# Nanobody mutations against molybdopterin synthase sulfur carrier subunit

The target is the molybdopterin synthase sulfur carrier subunit from Chloroflexota.

Target sequence: MNTQSNESKPANNRLDNYDSVTIELFGTARLLAGKNKISITYDNPTHLWELLRKLADIEPKLVGIVISNDRNSLTKSFILNLNGDRFVTDMNEVVVSGDNVLIFSSQSGG

Starting nanobody, numbered sequentially along the chain: QVQLVETGGGLVQPGGSLKLSCAASGSPFRIIIGGWYRQAPGKQRELVATMTRKDIIKSEDSVKGRFTISRDNAKNTVYLQMNSLKPEDTAVYYCNAIIRRPGLEEYWGQGTQVTVSS

A model of the two together, with the target as the first chain:
């Protein structure tokens, strides 16, 4: 009879963020938010536009400068890179647990 | 501490070429994203070209076909080959890098002047 608990997780940081995505902010975005890292937890796989809406709720100072006013995209002054691997402009792309979303400037002094 | 040092700027006639180099020095680290920005007089600093360490590149439309970003991961160096230079390319060019140490940190160089004068 096997009664093994499913609550134990491997001892690495990715499993501590089992249903989360990490957003890393640079330049002006970091300055406005007052922090460089934000973990966003969700119940299901999510689209980037859904992630941006959650980020806007957590950091409303980003709206209008980093995040578009409709909360569905970044403003033209910012670039999104997924996992340090590729640049993304289609906010319908799906992100999965453990992904890192990098947001940095395409314009500004920072 | 990481320092980014740009070289290769200067004065060039229209149609000429320059190659900018950005060497990162300091403690052991890995450049995740390298890039070049420029700031023309009276304008904001703007992205020119950026690349991942897997050679995925994003460039501004105004420089596509003329400027090529590249990198040498072993030397922690990022390059910008600038061909067919125009007076509107006149600017201070800044190296930018997102570097893992052990978290991700963004660094900027001090800039190098590129002047394209007819």
């Amino acid at each position: 009879m096997n009664t093994q608990s499913n609550e134990s997780k491997p001892a690495n940081n990715r499993l501590d963020n089992y249903d989360s995505v990490t957003i890393e902010l640079f330049g002006t975005a970091r300055l406005l938010a007052g922090k460089n890292k934000i973990s966003i937890t969700y119940d299901n796989p999510t689209h980037l536009w859904e992630l941006l809406r959650k980020l806007a709720d957590i950091e409303p100072k980003l709206v209008g400068i980093v995040i578009s006013n409709d909360r569905n995209s970044l403003t033209k002054s910012f670039i999104l890179n997924l996992n340090g691997d590729r640049f993304v402009t289609d906010m319908n792309e799906v992100v999965v647990s453990g992904d890192n979303v990098l947001i940095f400037s395409s314009q500004s002094g920072g | 501490q990481v320092q980014l040092v740009e070289t290769g700027g200067g004065l060039v006639q229209p149609g000429g070429s320059l190659k900018l180099s950005c060497a990162a020095s300091g403690s052991p680290f890995r450049i995740i994203i390298g890039g070049w920005y420029r700031q023309a007089p009276g304008k904001q600093r703007e992205l020119v070209a950026t690349m991942t360490r897997k050679d995925i590149i994003k460039s501004e439309d105004s420089v596509k076909g003329r400027f090529t970003i590249s990198r040498d991961n072993a030397k922690n160096t990022v390059y910008l080959q600038m061909n067919s230079l125009k007076p509107e390319d006149t600017a201070v060019y800044y190296c930018n890098a997102i570097i893992r140490r052990p978290g991700l940190e963004e660094y900027w160089g001090q800039g190098t002047q590129v002047t394209v004068s007819s």

All structures and binding effects here are computed predictions, not laboratory measurements.

## Mutant 1

Q: What do I56V in CDR2 and E106M in CDR3 do to the starting nanobody?

A: They are predicted to be strongly deleterious. Originally, binder I56 only grazes target D85, R86 and F87, while E106 rests on target F26 and hydrogen-bonds to the G27 backbone. The mutant has no reliable docked structure. Methionine's inability to replace that bond may matter, but neither mutation is tested alone. The starting design remains the incumbent.

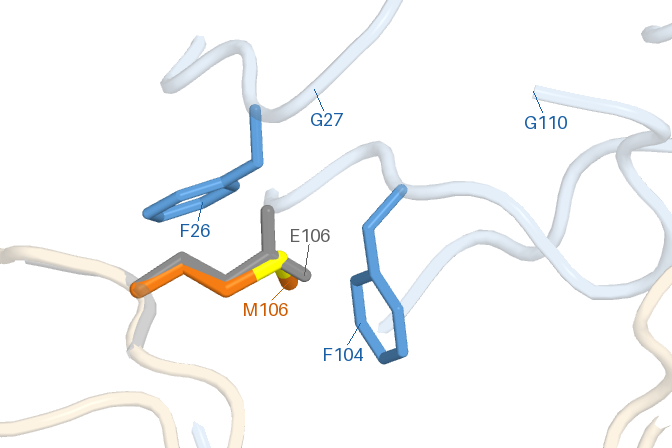
E106M near target F26, G27 and F104, with the old side chain gray, the new one orange and target residues blue. Only one of the repeated predictions is pictured each time, with dashes for its possible hydrogen bonds; the description keeps to bonds found in a majority of the models.

## Mutant 2

Q: How does the incumbent respond to D55G in CDR2 and I98F in CDR3?

A: The pair is expected to help, and this mutant becomes the incumbent. Position 55 makes no lasting target contact before or after. F98 lies against target F26 and F104, as isoleucine did, and framework Q44 gains contact with target S108. An aromatic ring plausibly fits the two phenylalanines better, though D55G may contribute.

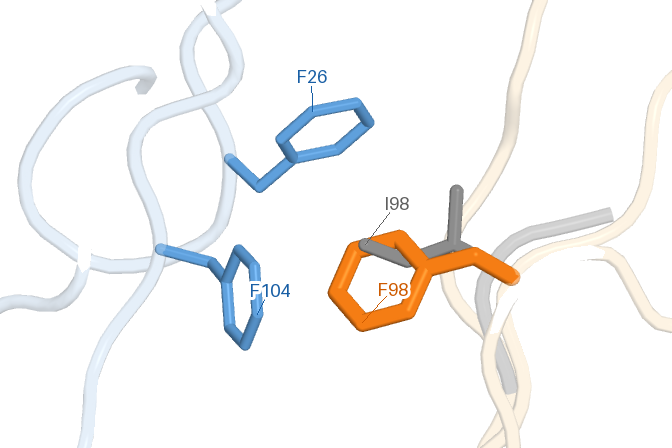
I98F beside target F26 and F104.

## Mutant 3

Q: What happens with F98E alone?

A: This mutant is predicted to bind far more weakly. The ring that met target F26 and F104 is gone, and no convincing binding mode remains. Burying a carboxylate against these nonpolar side chains is probably costly. F98 stays.

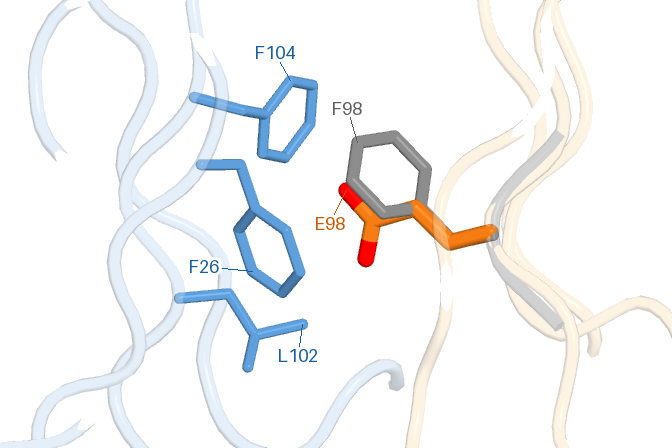
F98E overlaid on the incumbent's pose, near target F26, L102 and F104.

## Mutant 4

Q: What is the effect of K58R in CDR2 together with F98Y?

A: The combination is expected to hurt badly and is dropped. In the incumbent, K58 lies against target I79 and F87, and F98 against target F26 and F104. The mutant cannot be placed with confidence. A broader charged group or an added hydroxyl could each disturb these nonpolar patches.

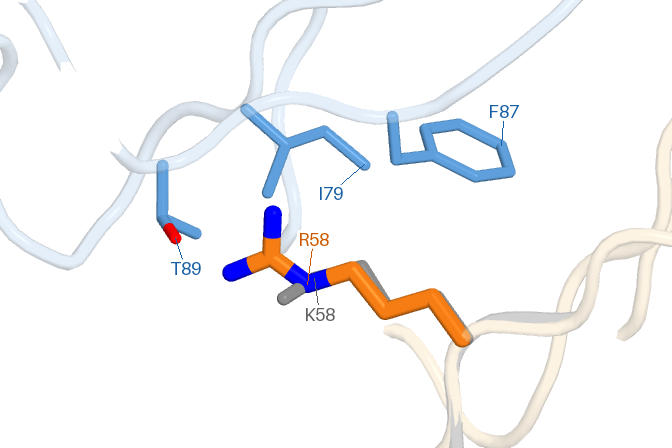
K58R with target I79, F87 and T89.

## Mutant 5

Q: How do I33F in CDR1 and E105S in CDR3 fare?

A: Much weaker binding is predicted, so the incumbent stands. Binder I33 sits against target N81 and G84, whereas E105 only brushes target F26. The mutant yields no dependable complex. Phenylalanine may be too bulky at 33, although E105S cannot be cleared of blame.

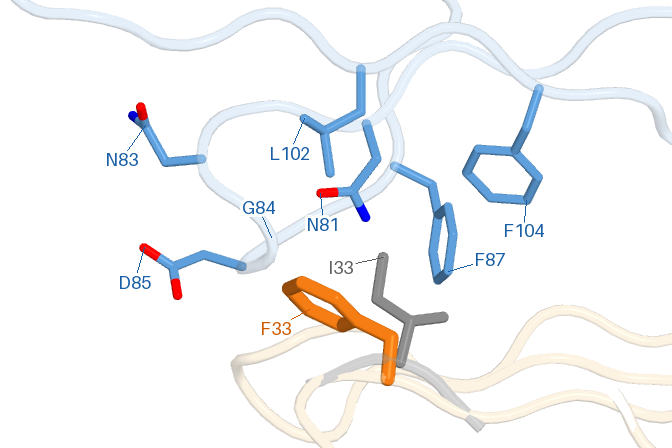
I33F laid onto the incumbent's pose, near target N81, G84, F87 and F104.

## Mutant 6

Q: What does K58L do by itself?

A: It is predicted to be beneficial and joins the incumbent. Leucine contacts the same target residues as lysine, I79 and F87. The likely gain is chemical: a branched hydrocarbon covers these hydrophobic strand residues without bringing a charge alongside them.

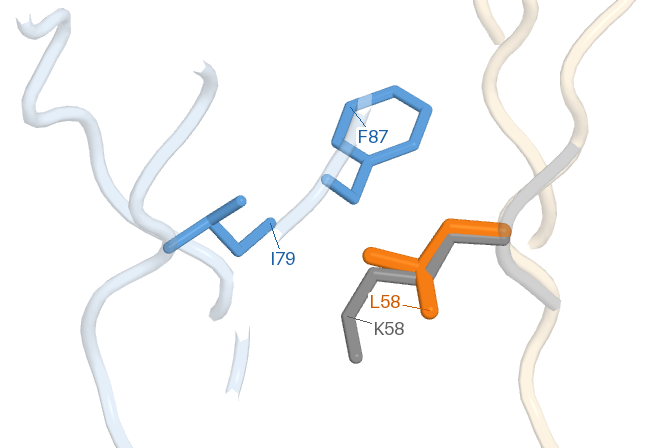
K58L against target I79 and F87.

## Mutant 7

Q: What follows from I32L in CDR1 plus F98V?

A: The pair is predicted to be highly deleterious and is discarded. L32 sits closer against target G84 than isoleucine did, and binder L104 gains contact with target E24. However, V98 keeps target F26 while losing F104, and binder I56 parts from target F87. Reduced coverage of these aromatics probably outweighs the gains.

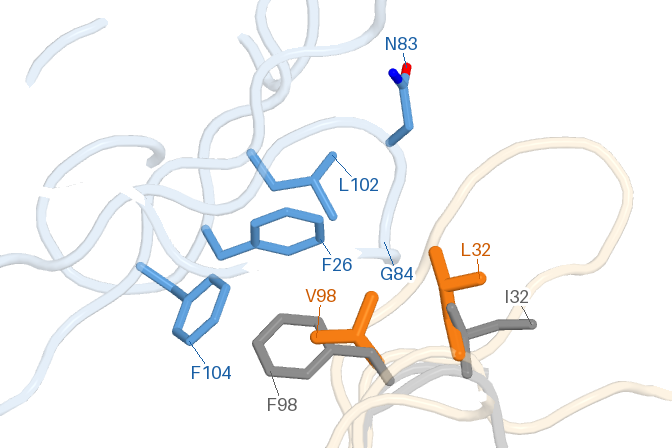
F98V and I32L with target F26, G84, L102 and F104.

## Mutant 8

Q: How does a mutant carrying L58Q and E105R compare with the incumbent?

A: It is predicted to bind much more weakly and is set aside. In the incumbent, L58 covers target I79 and F87, and E105 now forms a salt bridge with target R30. The mutant's placement is uncertain. Glutamine may be too polar for the first site, and arginine may repel the target's arginine at the second.

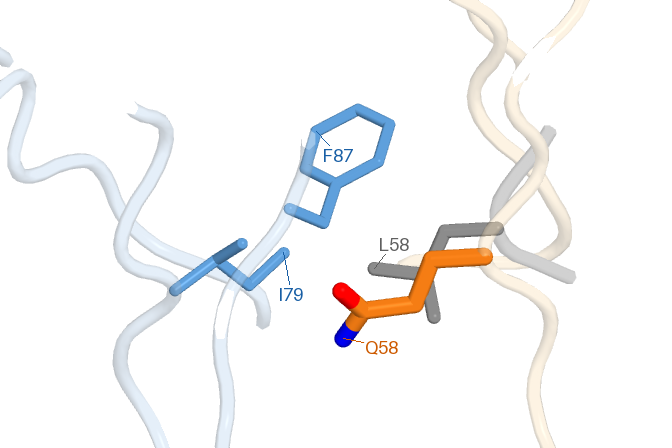
L58Q next to target I79 and F87.

## Mutant 9

Q: What about I33P with E105L?

A: These mutations are expected to hurt severely, and neither is kept. Incumbent I33 touches target N81, G84 and F104, while E105 pairs with target R30. No trustworthy pose emerges afterward. Proline could distort the CDR1 backbone, and leucine cannot form the salt bridge.

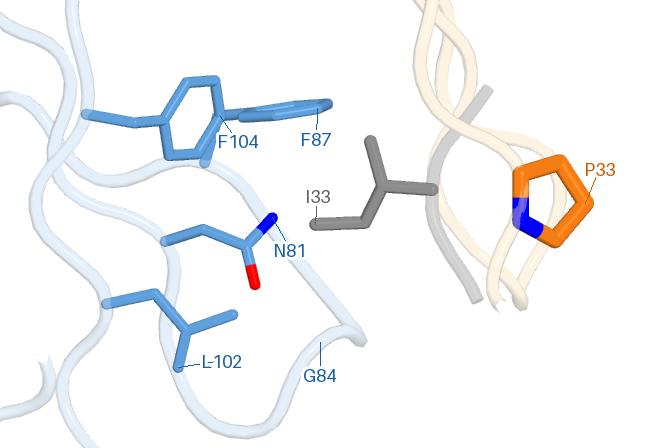
I33P superimposed on the incumbent's pose, with target N81, G84, F87 and F104.

## Mutant 10

Q: What results from T52I in CDR2 and E106Q in CDR3?

A: A strongly deleterious effect is predicted, leaving the incumbent in place. Binder T52 nestles against target G84, D85 and F87, and E106 against target F26. The mutant has no well-defined docking. A small polar residue may suit position 52 better than isoleucine, but the lost charge at 106 could also matter.

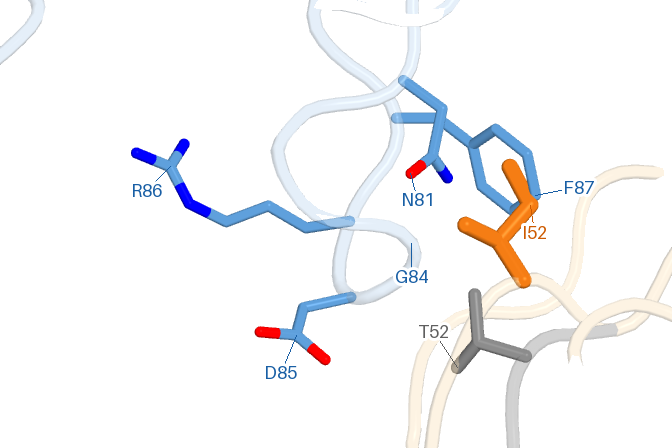
T52I overlaid on the incumbent's pose, beside target G84, D85 and F87.

## Mutant 11

Q: How does the nanobody fare with I33R and F98Y?

A: Binding is predicted to be far weaker, so both are rejected. I33 had met target N81, G84 and F104, and F98 had met target F26 and F104; the new contacts cannot be reliably assigned. Both mutations add size and polarity around target F104, which probably prefers nonpolar neighbors.

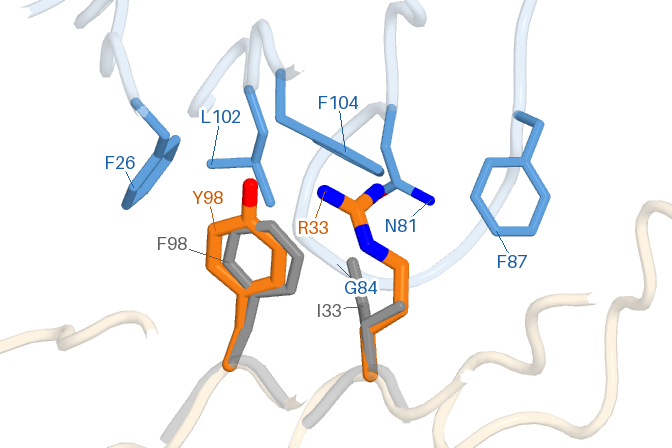
I33R and F98Y placed on the incumbent's pose, near target F26, N81, G84 and F104.

## Mutant 12

Q: What does the single mutation I32V do?

A: It is predicted to be neutral, and the incumbent keeps I32. Valine rests against target G84, which isoleucine only skims. Leucine makes that contact too in mutant 7, so touching this glycine seems to offer little by itself.

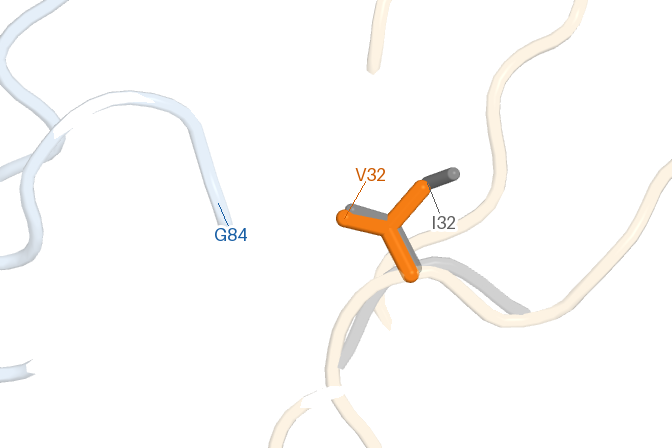
I32V beside target G84.

## Mutant 13

Q: What is the outcome of K54Y and I56A, both in CDR2?

A: Little change in binding is expected, and neither is adopted. Y54 stays against target D85 but gives up lysine's salt bridge to it. A56 still reaches target F87, as isoleucine did. The bridge and the bulk at 56 appear dispensable, unless the two mutations offset each other.

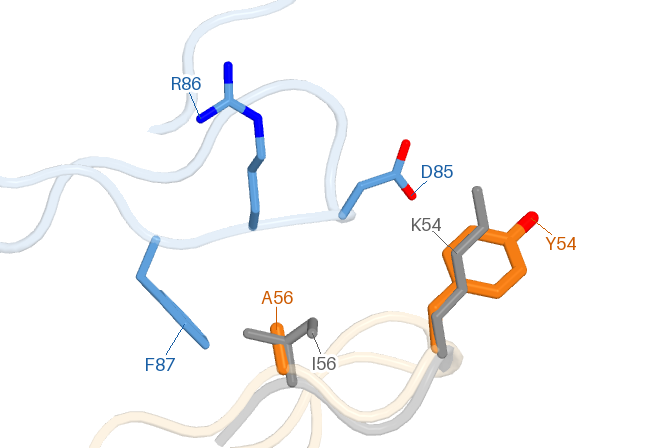
I56A and K54Y with target D85, R86 and F87.

## Mutant 14

Q: What happens when P28G in CDR1 accompanies I56D?

A: The mutant is predicted to bind more tightly and becomes the incumbent. Neither residue at 28 has a stable target contact. Where I56 simply leaned on target F87, D56 contacts both R86 and F87 and hydrogen-bonds to the F87 backbone. Binder I33 also reaches F87. The new bond and a negative charge near R86 plausibly explain the gain, though P28G may play a part.

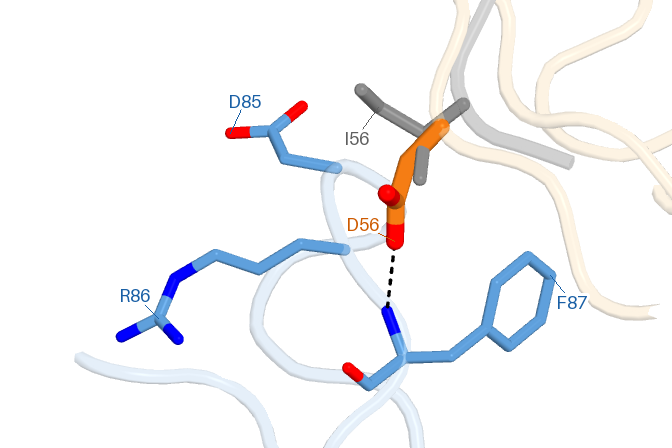
I56D alongside target D85, R86 and F87.

## Mutant 15

Q: How do I33Y and T52I affect this incumbent?

A: They are expected to hurt greatly and are not retained. Incumbent I33 fits among target N81, G84, F87 and F104. T52 contacts target G84, D85 and F87, and hydrogen-bonds to the D85 backbone. No credible complex is found for the mutant. Tyrosine may crowd its site, while isoleucine adds bulk and removes threonine's hydroxyl.

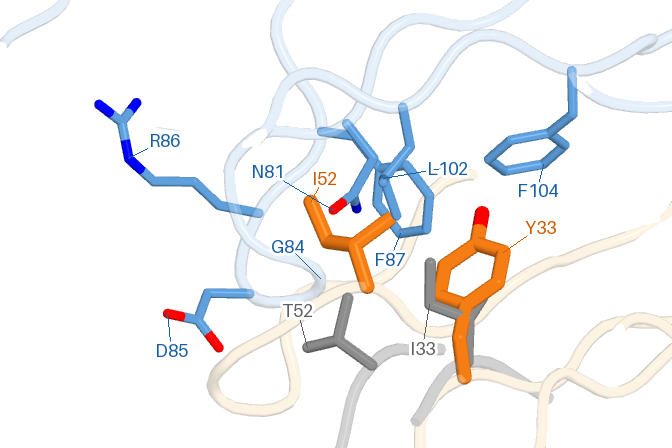
T52I and I33Y laid onto the incumbent's pose, with target N81, G84, D85, F87 and F104.

## Mutant 16

Q: What comes of combining D56Y with F98A?

A: The pair is predicted to be deleterious, so the incumbent holds. Y56 keeps target R86 but loses both the packing and the hydrogen bond with F87. A98 retains target F104 but not F26. Binder E106 gains target F104, and I33 loses target G84. Either mutation could account for the decline. The contacts do not explain why it is milder than in the mutant carrying F98V.

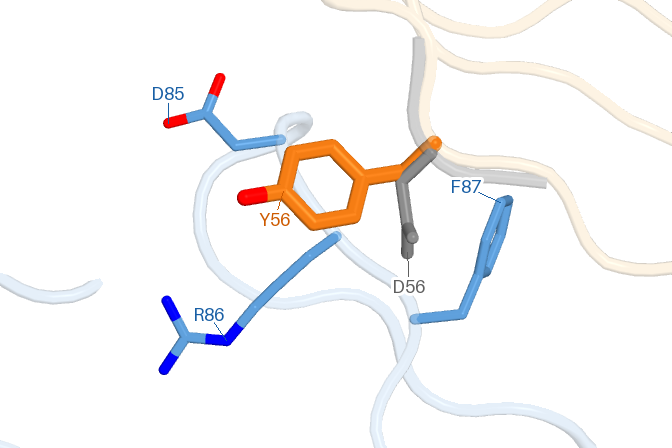
D56Y near target D85, R86 and F87.

## Mutant 17

Q: What do D56N and L58E do together?

A: Weaker binding is predicted, and neither is carried forward. N56 preserves the contact with target R86 and the bond to the F87 backbone, but no longer packs against F87. E58 keeps target F87 and loses I79, while binder I33 loses F87. Poorer hydrophobic coverage, the missing charge near R86, or both may be responsible.

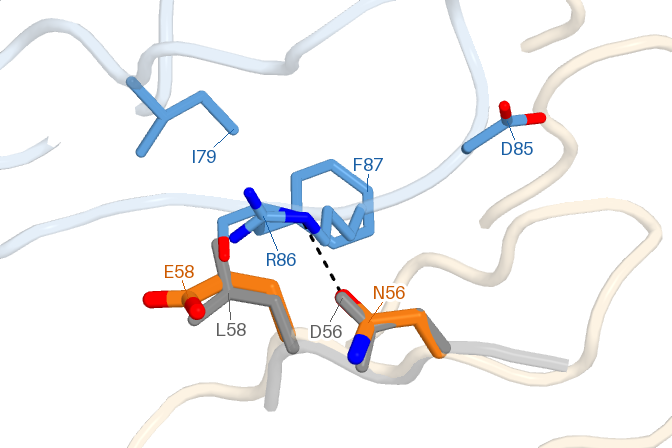
D56N and L58E with target I79, D85, R86 and F87.

## Mutant 18

Q: What is the effect of I33R on its own?

A: It is predicted to be severely deleterious, so I33 stays. Isoleucine's place among target N81, G84, F87 and F104 gives way to an unresolved binding mode. A long, charged side chain probably cannot fit this partly aromatic site. Phenylalanine, tyrosine and proline point to a similar selectivity, although each came with a second mutation.

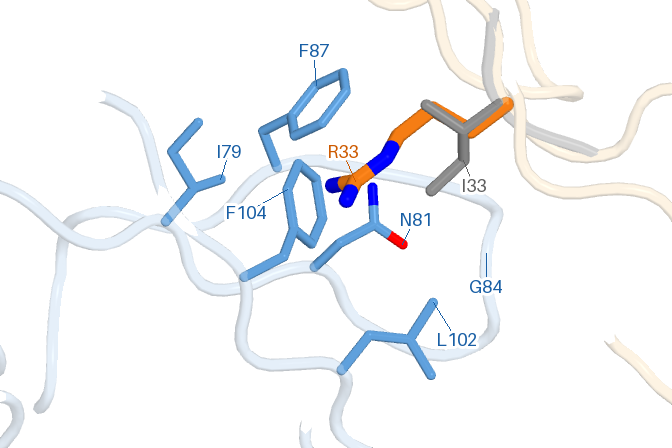
I33R superimposed on the incumbent's pose, among target N81, G84, F87 and F104.

## Mutant 19

Q: How do R30I in the binder's CDR1 and E105D fare?

A: The pair is predicted to be roughly neutral, and the incumbent is unchanged. Binder position 30 has no persistent target contact either way. The shorter D105 loses the salt bridge to target R30 and only grazes target F26, while binder I33 loses target F87. That bridge therefore seems inessential, so its loss alone is unlikely to explain mutants 8 and 9.

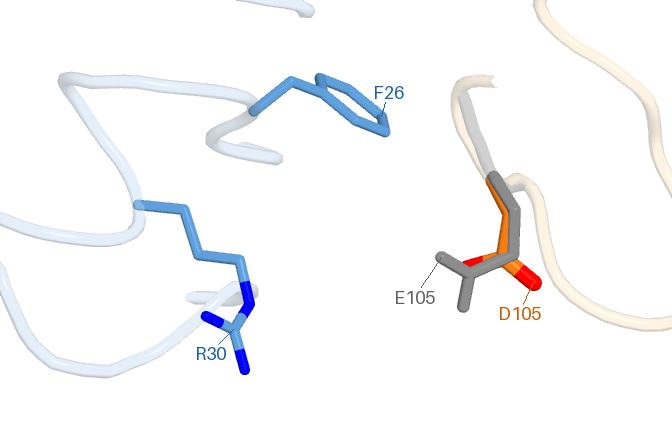
E105D near target F26 and R30.

## The final design and what the target favors

The best design is mutant 14, which carries P28G, D55G, I56D, K58L and I98F. It is predicted to bind much more tightly than the starting nanobody, and its interface is modelled with confidence.

Final sequence: QVQLVETGGGLVQPGGSLKLSCAASGSGFRIIIGGWYRQAPGKQRELVATMTRKGDILSEDSVKGRFTISRDNAKNTVYLQMNSLKPEDTAVYYCNAFIRRPGLEEYWGQGTQVTVSS

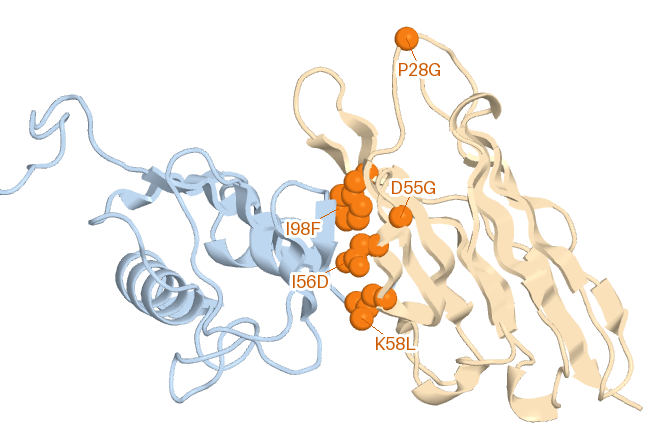
The final complex, with the target pale blue, the binder pale orange and side chains that differ from the start as orange spheres.

The predictions favor well-fitted hydrophobic side chains over the target's nonpolar surface: binder F98 against target F26 and F104, L58 against target I79 and F87, and I33 among target N81, G84, F87 and F104.

Around that core, they favor small polar residues that can bond to the target's backbone, with T52 at target D85 and D56 at target F87, beside R86. This evidence comes only from paired mutations. Framework Y37, R45 and L47 hydrogen-bond to the backbone of target S105, S108 and S106, respectively, but their importance is untested. The salt bridges from binder K54 and E105 appear optional.

The predictions argue most directly against arginine at 33 and glutamate at 98. With less certainty, they also disfavor aromatics or proline at 33, tyrosine or small residues at 98, polar or charged residues at 58, and isoleucine at 52.